A lone tyrosine, the only aromatic residue at the site, lies among leucines, valines and a few polar and charged side chains on the strands and loops of the target, NHL-repeat-containing protein 4 from Boreoeutheria. Variants of a nanobody (VHH) against this protein were compared in rounds, each made from the best design so far. All structures and binding outcomes described here were computed by a model that predicts structure, and none was measured in an experiment.

Target sequence: MLGLEGPCWVGPGPDGGLAVSEEFGDVRLFGSARQPLGSLGGWTGHTFGCPAGICSNSEGNVIVADEQRRQVTLFPRAGPPICLVSEGLGQPLGVACAPQGQLLVADAKDNSIKVYQGLKELA

Starting nanobody sequence: EVQLVESGGGVVQPGRSLRLSCAASGFTISRYGMHWVRQAPGKGLEWIGNIYIFGDTDYNPSLKSLVTISRDDSTNTLYLQMNSLRAEDTAIYYCARDASALQFADNSLDFAYWGKGTLVTVSS

A model of the two together, with the target as the first chain:
């Protein structure tokens, strides 16, 4: 049983598993057999405000929108988190990786889809 | 305090090459998108290209064969290599930094921080 609390988002986790955003919490990780693997906060020391939408790029890096912090952060397979977007967001909820290295962010404050360049999918 | 200081400009003969440097301080250069922009006398700003945090580059299609952007993270320095220089490449060359790691896709030249520029004059 996953034991989830509050509104949550589900997305791809590392290595074929799942990542689950919990409102006012962390991003919990589960393996391909649904076994608990800890959390992004626990693995990296990153403190979330209100994690929301989750996606991954073609290299398996996990990308998380944070509604309260108004940020989108990439969590690489190895190394520290990378803040991808830290300005210009009102209420980032949804995120998606698009072809050609684009990041799409659904911002509920102004009901817009904001598009960012520079998220290279393949070297 | 964020600062960008360009260097390497000067007078060069047509057909020669030149490498410009942009020394960054107050931030880690590999955490932001970085750009080169130029302004020829009496003209508007012209975007040259950029380098993304992961090291990939994009260029103005009209300049792509003539320029290369690179970055040295250990010295916190951005570079612009220009080849086969022509008189029309005479301009003030600026480096600039995005507000965040990714660039908002509006094609604006409204960057958060700019250097003061370095003059390149191509004349015989």
């Amino acid at each position: 049983m996953l034991g989830l609390e509050g509104p949550c988002w589900v997305g791809p986790g590392p290595d074929g598993g799942l990542a689950v955003s919990e409102e006012f919490g962390d991003v919990r990780l589960f393996g391909s057999a649904r076994q608990p693997l800890g959390s992004l906060g626990g693995w990296t020391g990153h403190t979330f405000g209100c994690p929301a939408g989750i996606c991954s790029n073609s290299e398996g890096n996990v990308i998380v929108a944070d509604e309260q912090r108004r940020q989108v952060t990439l969590f690489p397979r190895a190394g520290p988190p990378i803040c991808l977007v830290s300005e210009g967001l009102g209420q980032p909820l949804g995120v998606a990786c698009a072809p050609q290295g684009q990041l799409l962010v659904a911002d509920a404050k102004d009901n817009s889809i904001k598009v960012y360049q520079g998220l290279k999918e393949l070297a | 305090e964020v600062q960008l200081v360009e260097s390497g400009g000067g007078v060069v003969q047509p057909g020669r090459s030149l490498r410009l440097s942009c020394a960054a301080s107050g931030f880690t250069i590999s955490r932001y998108g970085m750009h080169w922009v130029r302004q020829a006398p009496g003209k508007g700003l012209e975007w040259i290209g950029n380098i993304y945090i992961f090291g990939d580059t994009d260029y103005n299609p009209s300049l792509k064969s003539l320029v290369t952007i690179s970055r040295d993270d250990s010295t916190n320095t951005l570079y612009l290599q220009m080849n086969s220089l022509r008189a029309e490449d005479t301009a003030i060359y600026y480096c600039a930094r995005d507000a965040s790691a990714l660039q908002f896709a509006d094609n604006s030249l409204d960057f958060a921080y700019w250097g003061k520029g370095t003059l390149v004059t191509v004349s015989s």

Residues were numbered sequentially along each chain, not by an antibody scheme. All changes were made in the binder.

In round 1, Y52N replaced a tyrosine in CDR2 with a small amide, and predicted affinity decreased. Neither the starting design nor the variant could be placed reliably on the target, so the loss of the ring could not be linked to any contact.

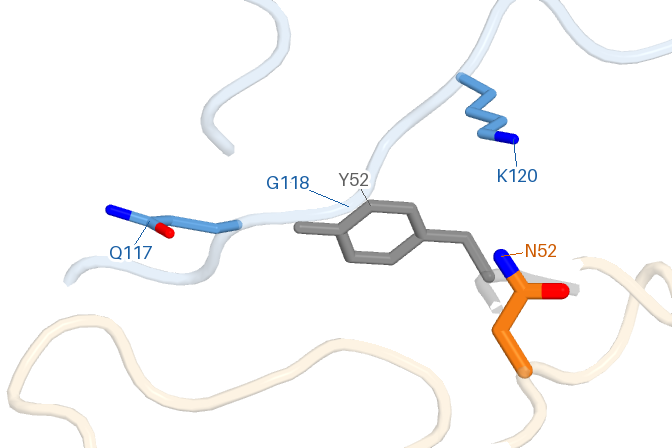
Y52N is shown with the old side chain in gray, the new one in orange and target residues Q117, G118 and K120 in blue. Throughout, dashed lines are the polar contacts of just the one model drawn; only those that persist from model to model count as bonds in the text.

Round 2 introduced L102Y in CDR3 and came out behind the starting design in the prediction. A branched aliphatic side chain had become a larger ring bearing a hydroxyl. The binding position was uncertain with either residue, which left the cause open.

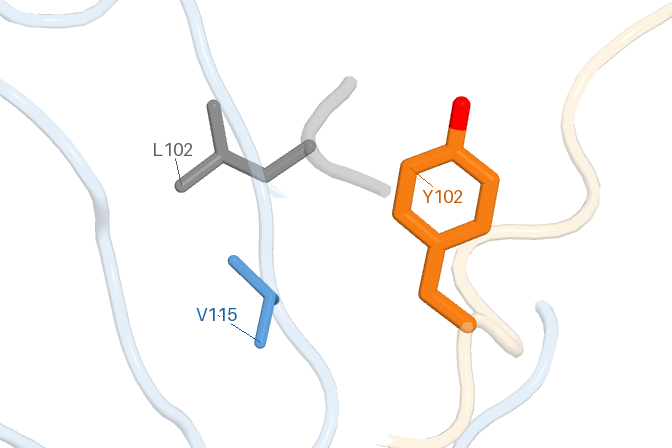
L102Y is shown with target V115, the old binder being laid onto the new pose.

With A99M in round 3, also in CDR3, predicted affinity decreased. Methionine offers more reach and nonpolar surface than alanine, but the model still found no dependable interface from which to explain the result.

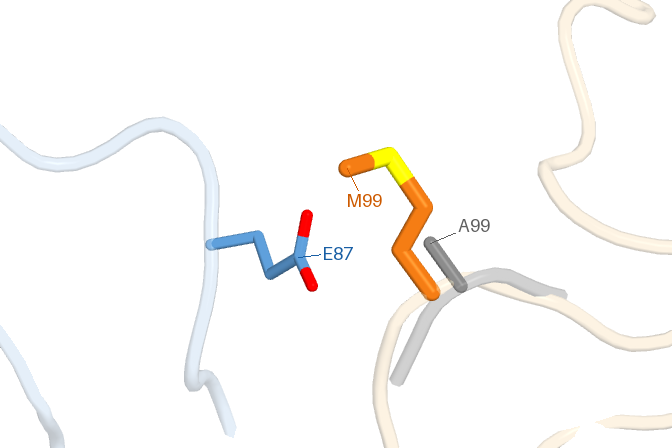
A99M is shown with target E87.

Round 4 combined D56W in CDR2 with A101W in CDR3, and the pair came out behind in the prediction. The changes removed a negative charge and added bulky indole rings without settling the binder on the target. Their separate effects could not be resolved.

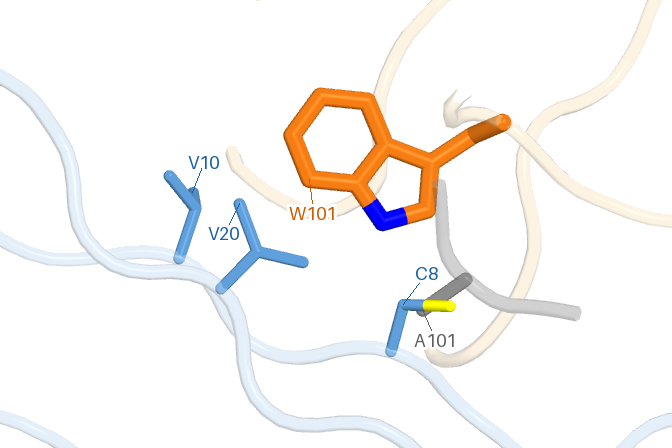
A101W is shown with target C8, V10 and V20, the old binder being laid onto the new pose.

In round 5, I53L in CDR2 and A101I in CDR3 together decreased predicted affinity. The former moved a branch point, while the latter replaced a methyl group with a larger, β-branched side chain. Placement remained doubtful, so no contact accounted for the decrease.

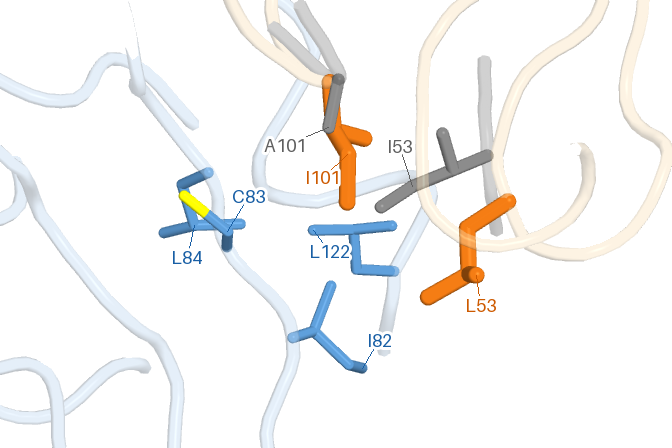
A101I and I53L are shown with target I82, C83, L84 and L122.

Round 6 tested I53L alone, and it came out behind the starting design in the prediction. This exchange of isomers was therefore unfavorable even without A101I. Side-chain shape may have mattered, although there was no trustworthy complex in which to check.

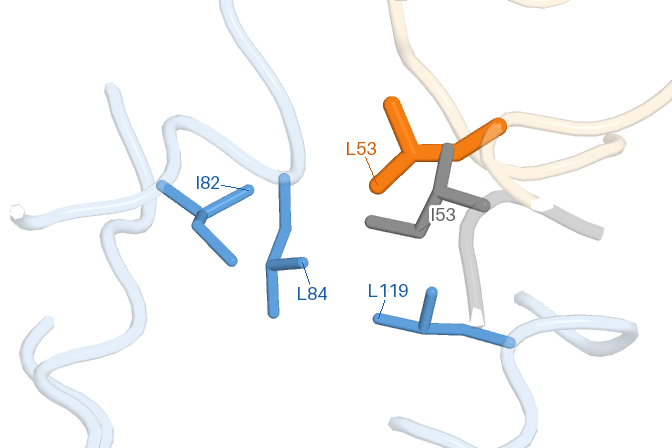
I53L is shown with target I82, L84 and L119.

In round 7, I53F put an aromatic ring at the same position, and predicted affinity decreased. Like leucine, phenylalanine kept the position hydrophobic and left the binder's orientation unresolved. Hydrophobicity alone appeared insufficient to match isoleucine.

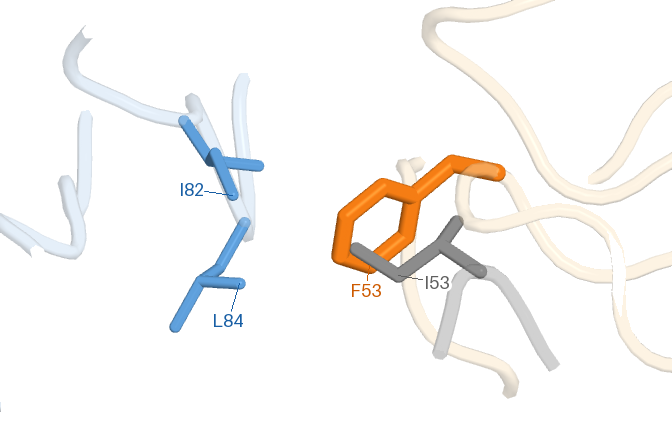
I53F is shown with target I82 and L84.

The change in round 8, L102V, came out behind in the prediction. Leucine had now been preferred over both a smaller and a larger residue. This suggested a requirement for its size or shape, though no reliable contacts were available to support the inference.

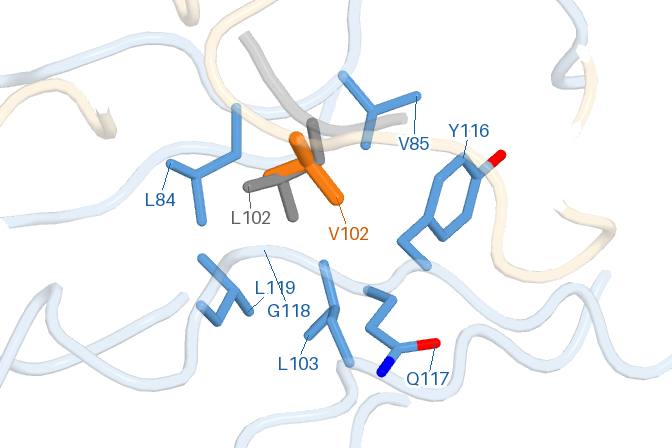
L102V is shown with target L84, V85, L103, Y116, Q117, G118 and L119.

Round 9 paired A101M with Q103Y in CDR3, and predicted affinity decreased. Larger side chains on either side of binder L102 did not produce a well-defined complex, and neither change could be blamed individually. The starting design remained the best design so far.

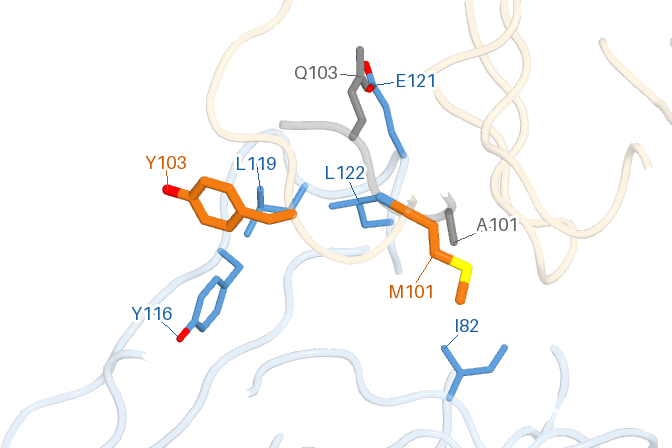
A101M and Q103Y are shown with target I82, Y116, L119, E121 and L122, the old binder being laid onto the new pose.

In round 10, S100D was made in CDR3, and predicted affinity increased greatly. With serine, the binder had lacked a credible position on the target. With aspartate, it took up a defined one, in which D100 lay against target V85, S86 and E87. It formed hydrogen bonds to the backbone of S86 and E87, as well as to the S86 side chain.

A carboxylate can accept hydrogen bonds from neighboring backbone amides and a hydroxyl at once, an arrangement that the shorter serine cannot readily match. Aspartate thus probably anchored CDR3 where the target strand runs into a loop, despite the like charge on target E87. S100D was carried forward.

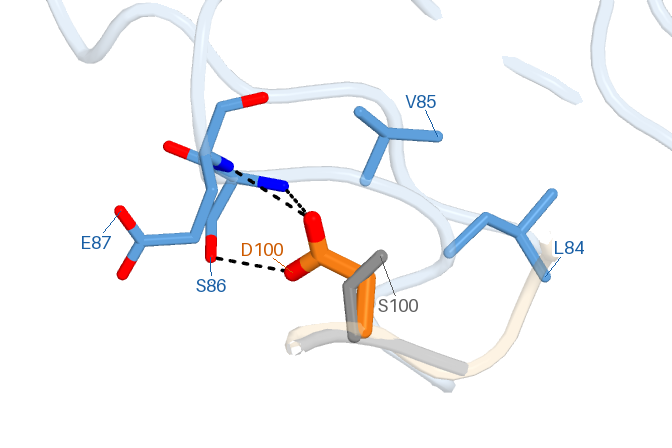
S100D is shown with target L84, V85, S86 and E87.

Round 11 added Y52Q and I53H in CDR2, and the variant came out far behind the S100D design in the prediction. Beforehand, binder Y52 had rested on target Q117 and G118, while I53 had only grazed target I82, L84 and G118. Afterward, the binder could no longer be placed with confidence. Loss of the tyrosine's packing was a plausible cause, but the more polar residue at position 53 could also have contributed.

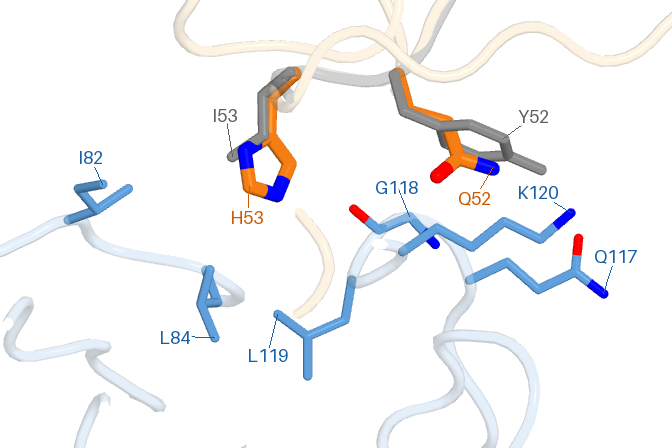
Y52Q and I53H are shown with target I82, L84, Q117, G118, L119 and K120, the variant being laid onto the earlier design's pose.

In round 12, R31Y in CDR1 decreased predicted affinity. The arginine had made glancing contact with target P81 and I82, and the tyrosine made similarly faint contact with target P80. The ring gained no substantial packing, but such marginal contacts did not explain the decrease.

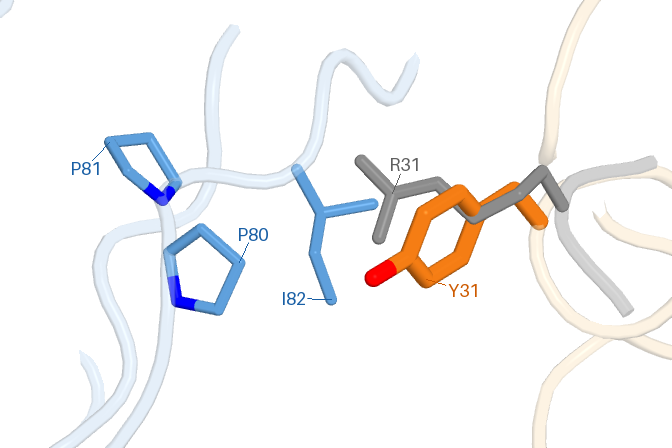
R31Y is shown with target P80, P81 and I82.

Round 13 tried R31M, which left predicted affinity essentially unchanged. Methionine brushed target I82 and lost the light contact with P81. A positive charge therefore seemed dispensable at this edge of the interface, although removing it brought no advantage, and R31 was retained.

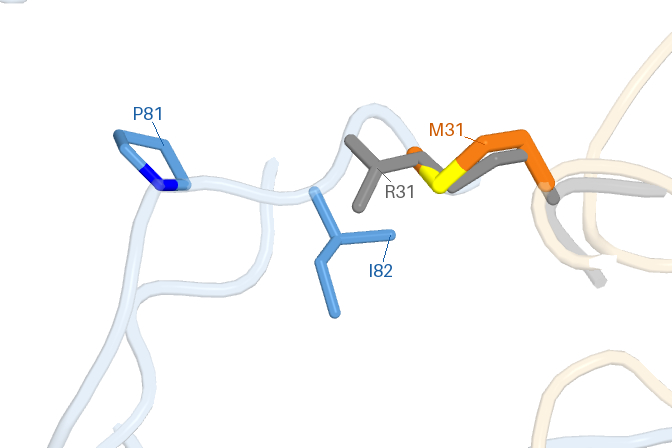
R31M is shown with target P81 and I82.

Round 14 combined D56N in CDR2 with F104L in CDR3 and came out ahead in the prediction. Binder D56 had scarcely reached target K120 and L122, whereas N56 formed a hydrogen bond to the backbone of target L119. Unlike aspartate, asparagine can donate a hydrogen bond to a backbone carbonyl, which may have suited this loop.

Binder F104 had lain against target K114 and Y116, and the smaller leucine kept the contact with Y116. The new hydrogen bond offered a possible explanation for the gain, but neither change was tested alone. Both joined S100D in the best design so far.

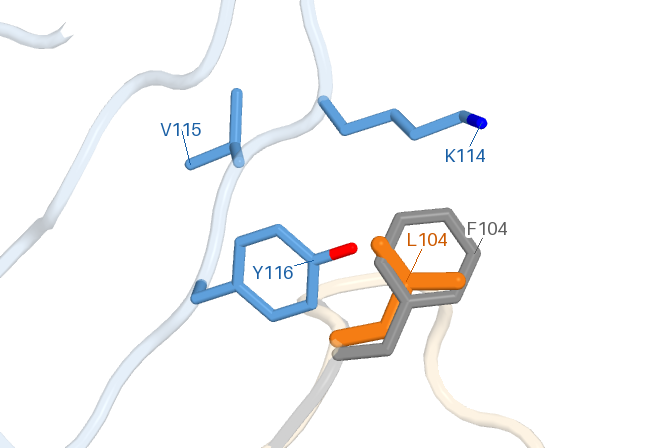
F104L is shown with target K114, V115 and Y116.

In round 15, A99K came out about level with that design in the prediction. Alanine and lysine both sat against target E87, and no salt bridge appeared despite the opposite charges of lysine and glutamate. A flexible, positively charged side chain nearby was apparently not enough, and the change was not kept.

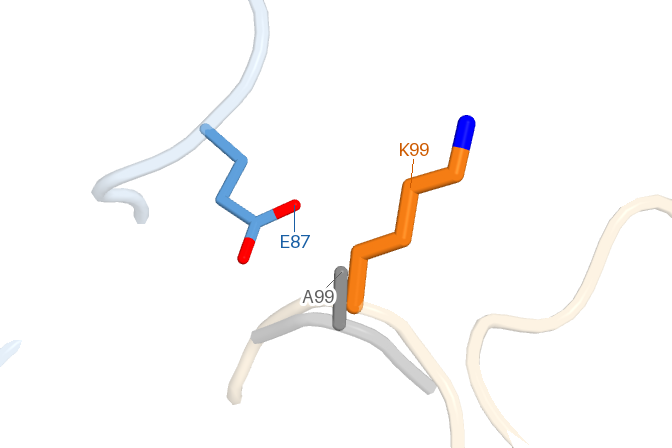
A99K is shown with target E87.

With Y52D in round 16, predicted affinity decreased sharply. In the best design so far, the tyrosine had packed against target Q117 and G118 and formed a hydrogen bond to Q117. Aspartate retained only the G118 contact, and new packing between binder F54 and target E121 did not compensate. Together with the earlier asparagine and glutamine variants, this suggested that position 52 needed the reach and broad face of the ring to cover the target loop.

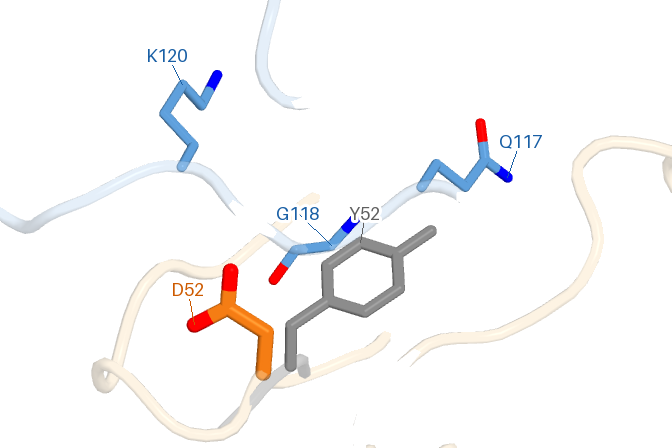
Y52D is shown with target Q117, G118 and K120.

Round 17 brought together F54Y in CDR2 and A99N in CDR3, and the variant fell behind in the prediction. With the added hydroxyl, the packing of residue 54 shifted from target L119 to K120. Asparagine at position 99 touched target E87, as alanine had, without forming a hydrogen bond. Giving up a nonpolar leucine partner may have been costly, but the changes were not separated, and both were dropped.

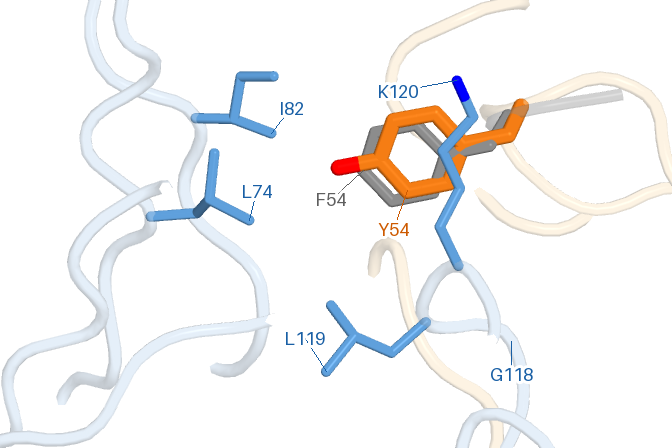
F54Y is shown with target L74, I82, G118, L119 and K120.

In round 18, A99H increased predicted affinity. Histidine preserved the packing against target E87 and added a hydrogen bond to it. Elsewhere, binder N56 gained a hydrogen bond to the backbone of target G118. The rigid imidazole may have presented a donor to the glutamate at a distance and angle that lysine and asparagine had not achieved, while methionine, tried in the starting design, had no such donor. The adjustment in CDR2 may also have contributed. A99H was kept.

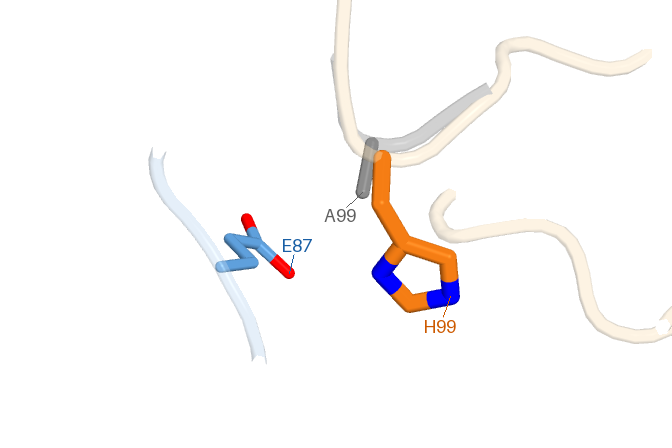
A99H is shown with target E87.

The best design overall carried D56N, A99H, S100D and F104L. It came out far ahead of the starting design in the prediction, and its interface was modelled with confidence.

Final nanobody sequence: EVQLVESGGGVVQPGRSLRLSCAASGFTISRYGMHWVRQAPGKGLEWIGNIYIFGNTDYNPSLKSLVTISRDDSTNTLYLQMNSLRAEDTAIYYCARDHDALQLADNSLDFAYWGKGTLVTVSS

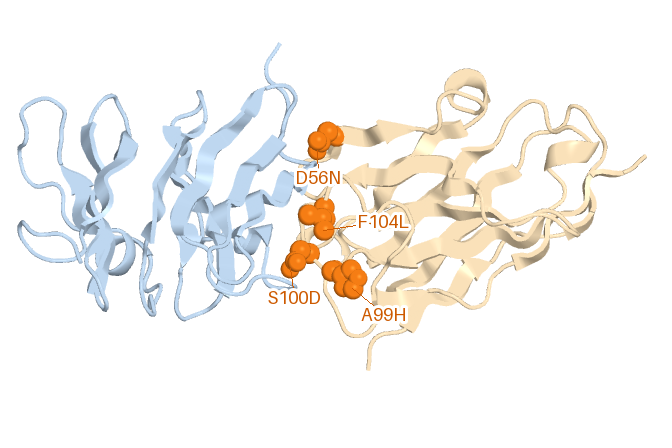
The whole final complex is shown with the target in pale blue, the binder in pale orange and the side chains that differ from the start as orange spheres.

Taken together, the predictions favored a binder whose CDR3 combined hydrogen bonds to the target backbone with compact nonpolar packing. Binder A101 and L102 bonded main chain to main chain with target L84, as did binder Q103 with target Q117 and binder A105 with target V115. Binder L102 nestled among target L84, V85, L103 and the stretch from Y116 to L119, while binder L104 lay against target K114 and Y116. Beside this core, the target loop at S86 and E87 was best matched by aspartate at position 100, the change with the largest predicted gain, and by histidine at position 99 as a hydrogen-bonding partner for E87.

In CDR2, the predictions favored tyrosine at position 52 over target Q117 and G118, and phenylalanine at position 54 against target L84, L119 and K120. They also favored a neutral amide at position 56, bonded to the backbone of target G118 and L119. The preferences at positions 54, 56 and 104 rested on paired changes and were less certain. The clearest change to avoid was replacing Y52 with a smaller polar or acidic residue. The predictions also disfavored tyrosine at position 31 and, in designs that could not be placed reliably, replacing I53, resizing L102 or making paired changes that added bulk at A101.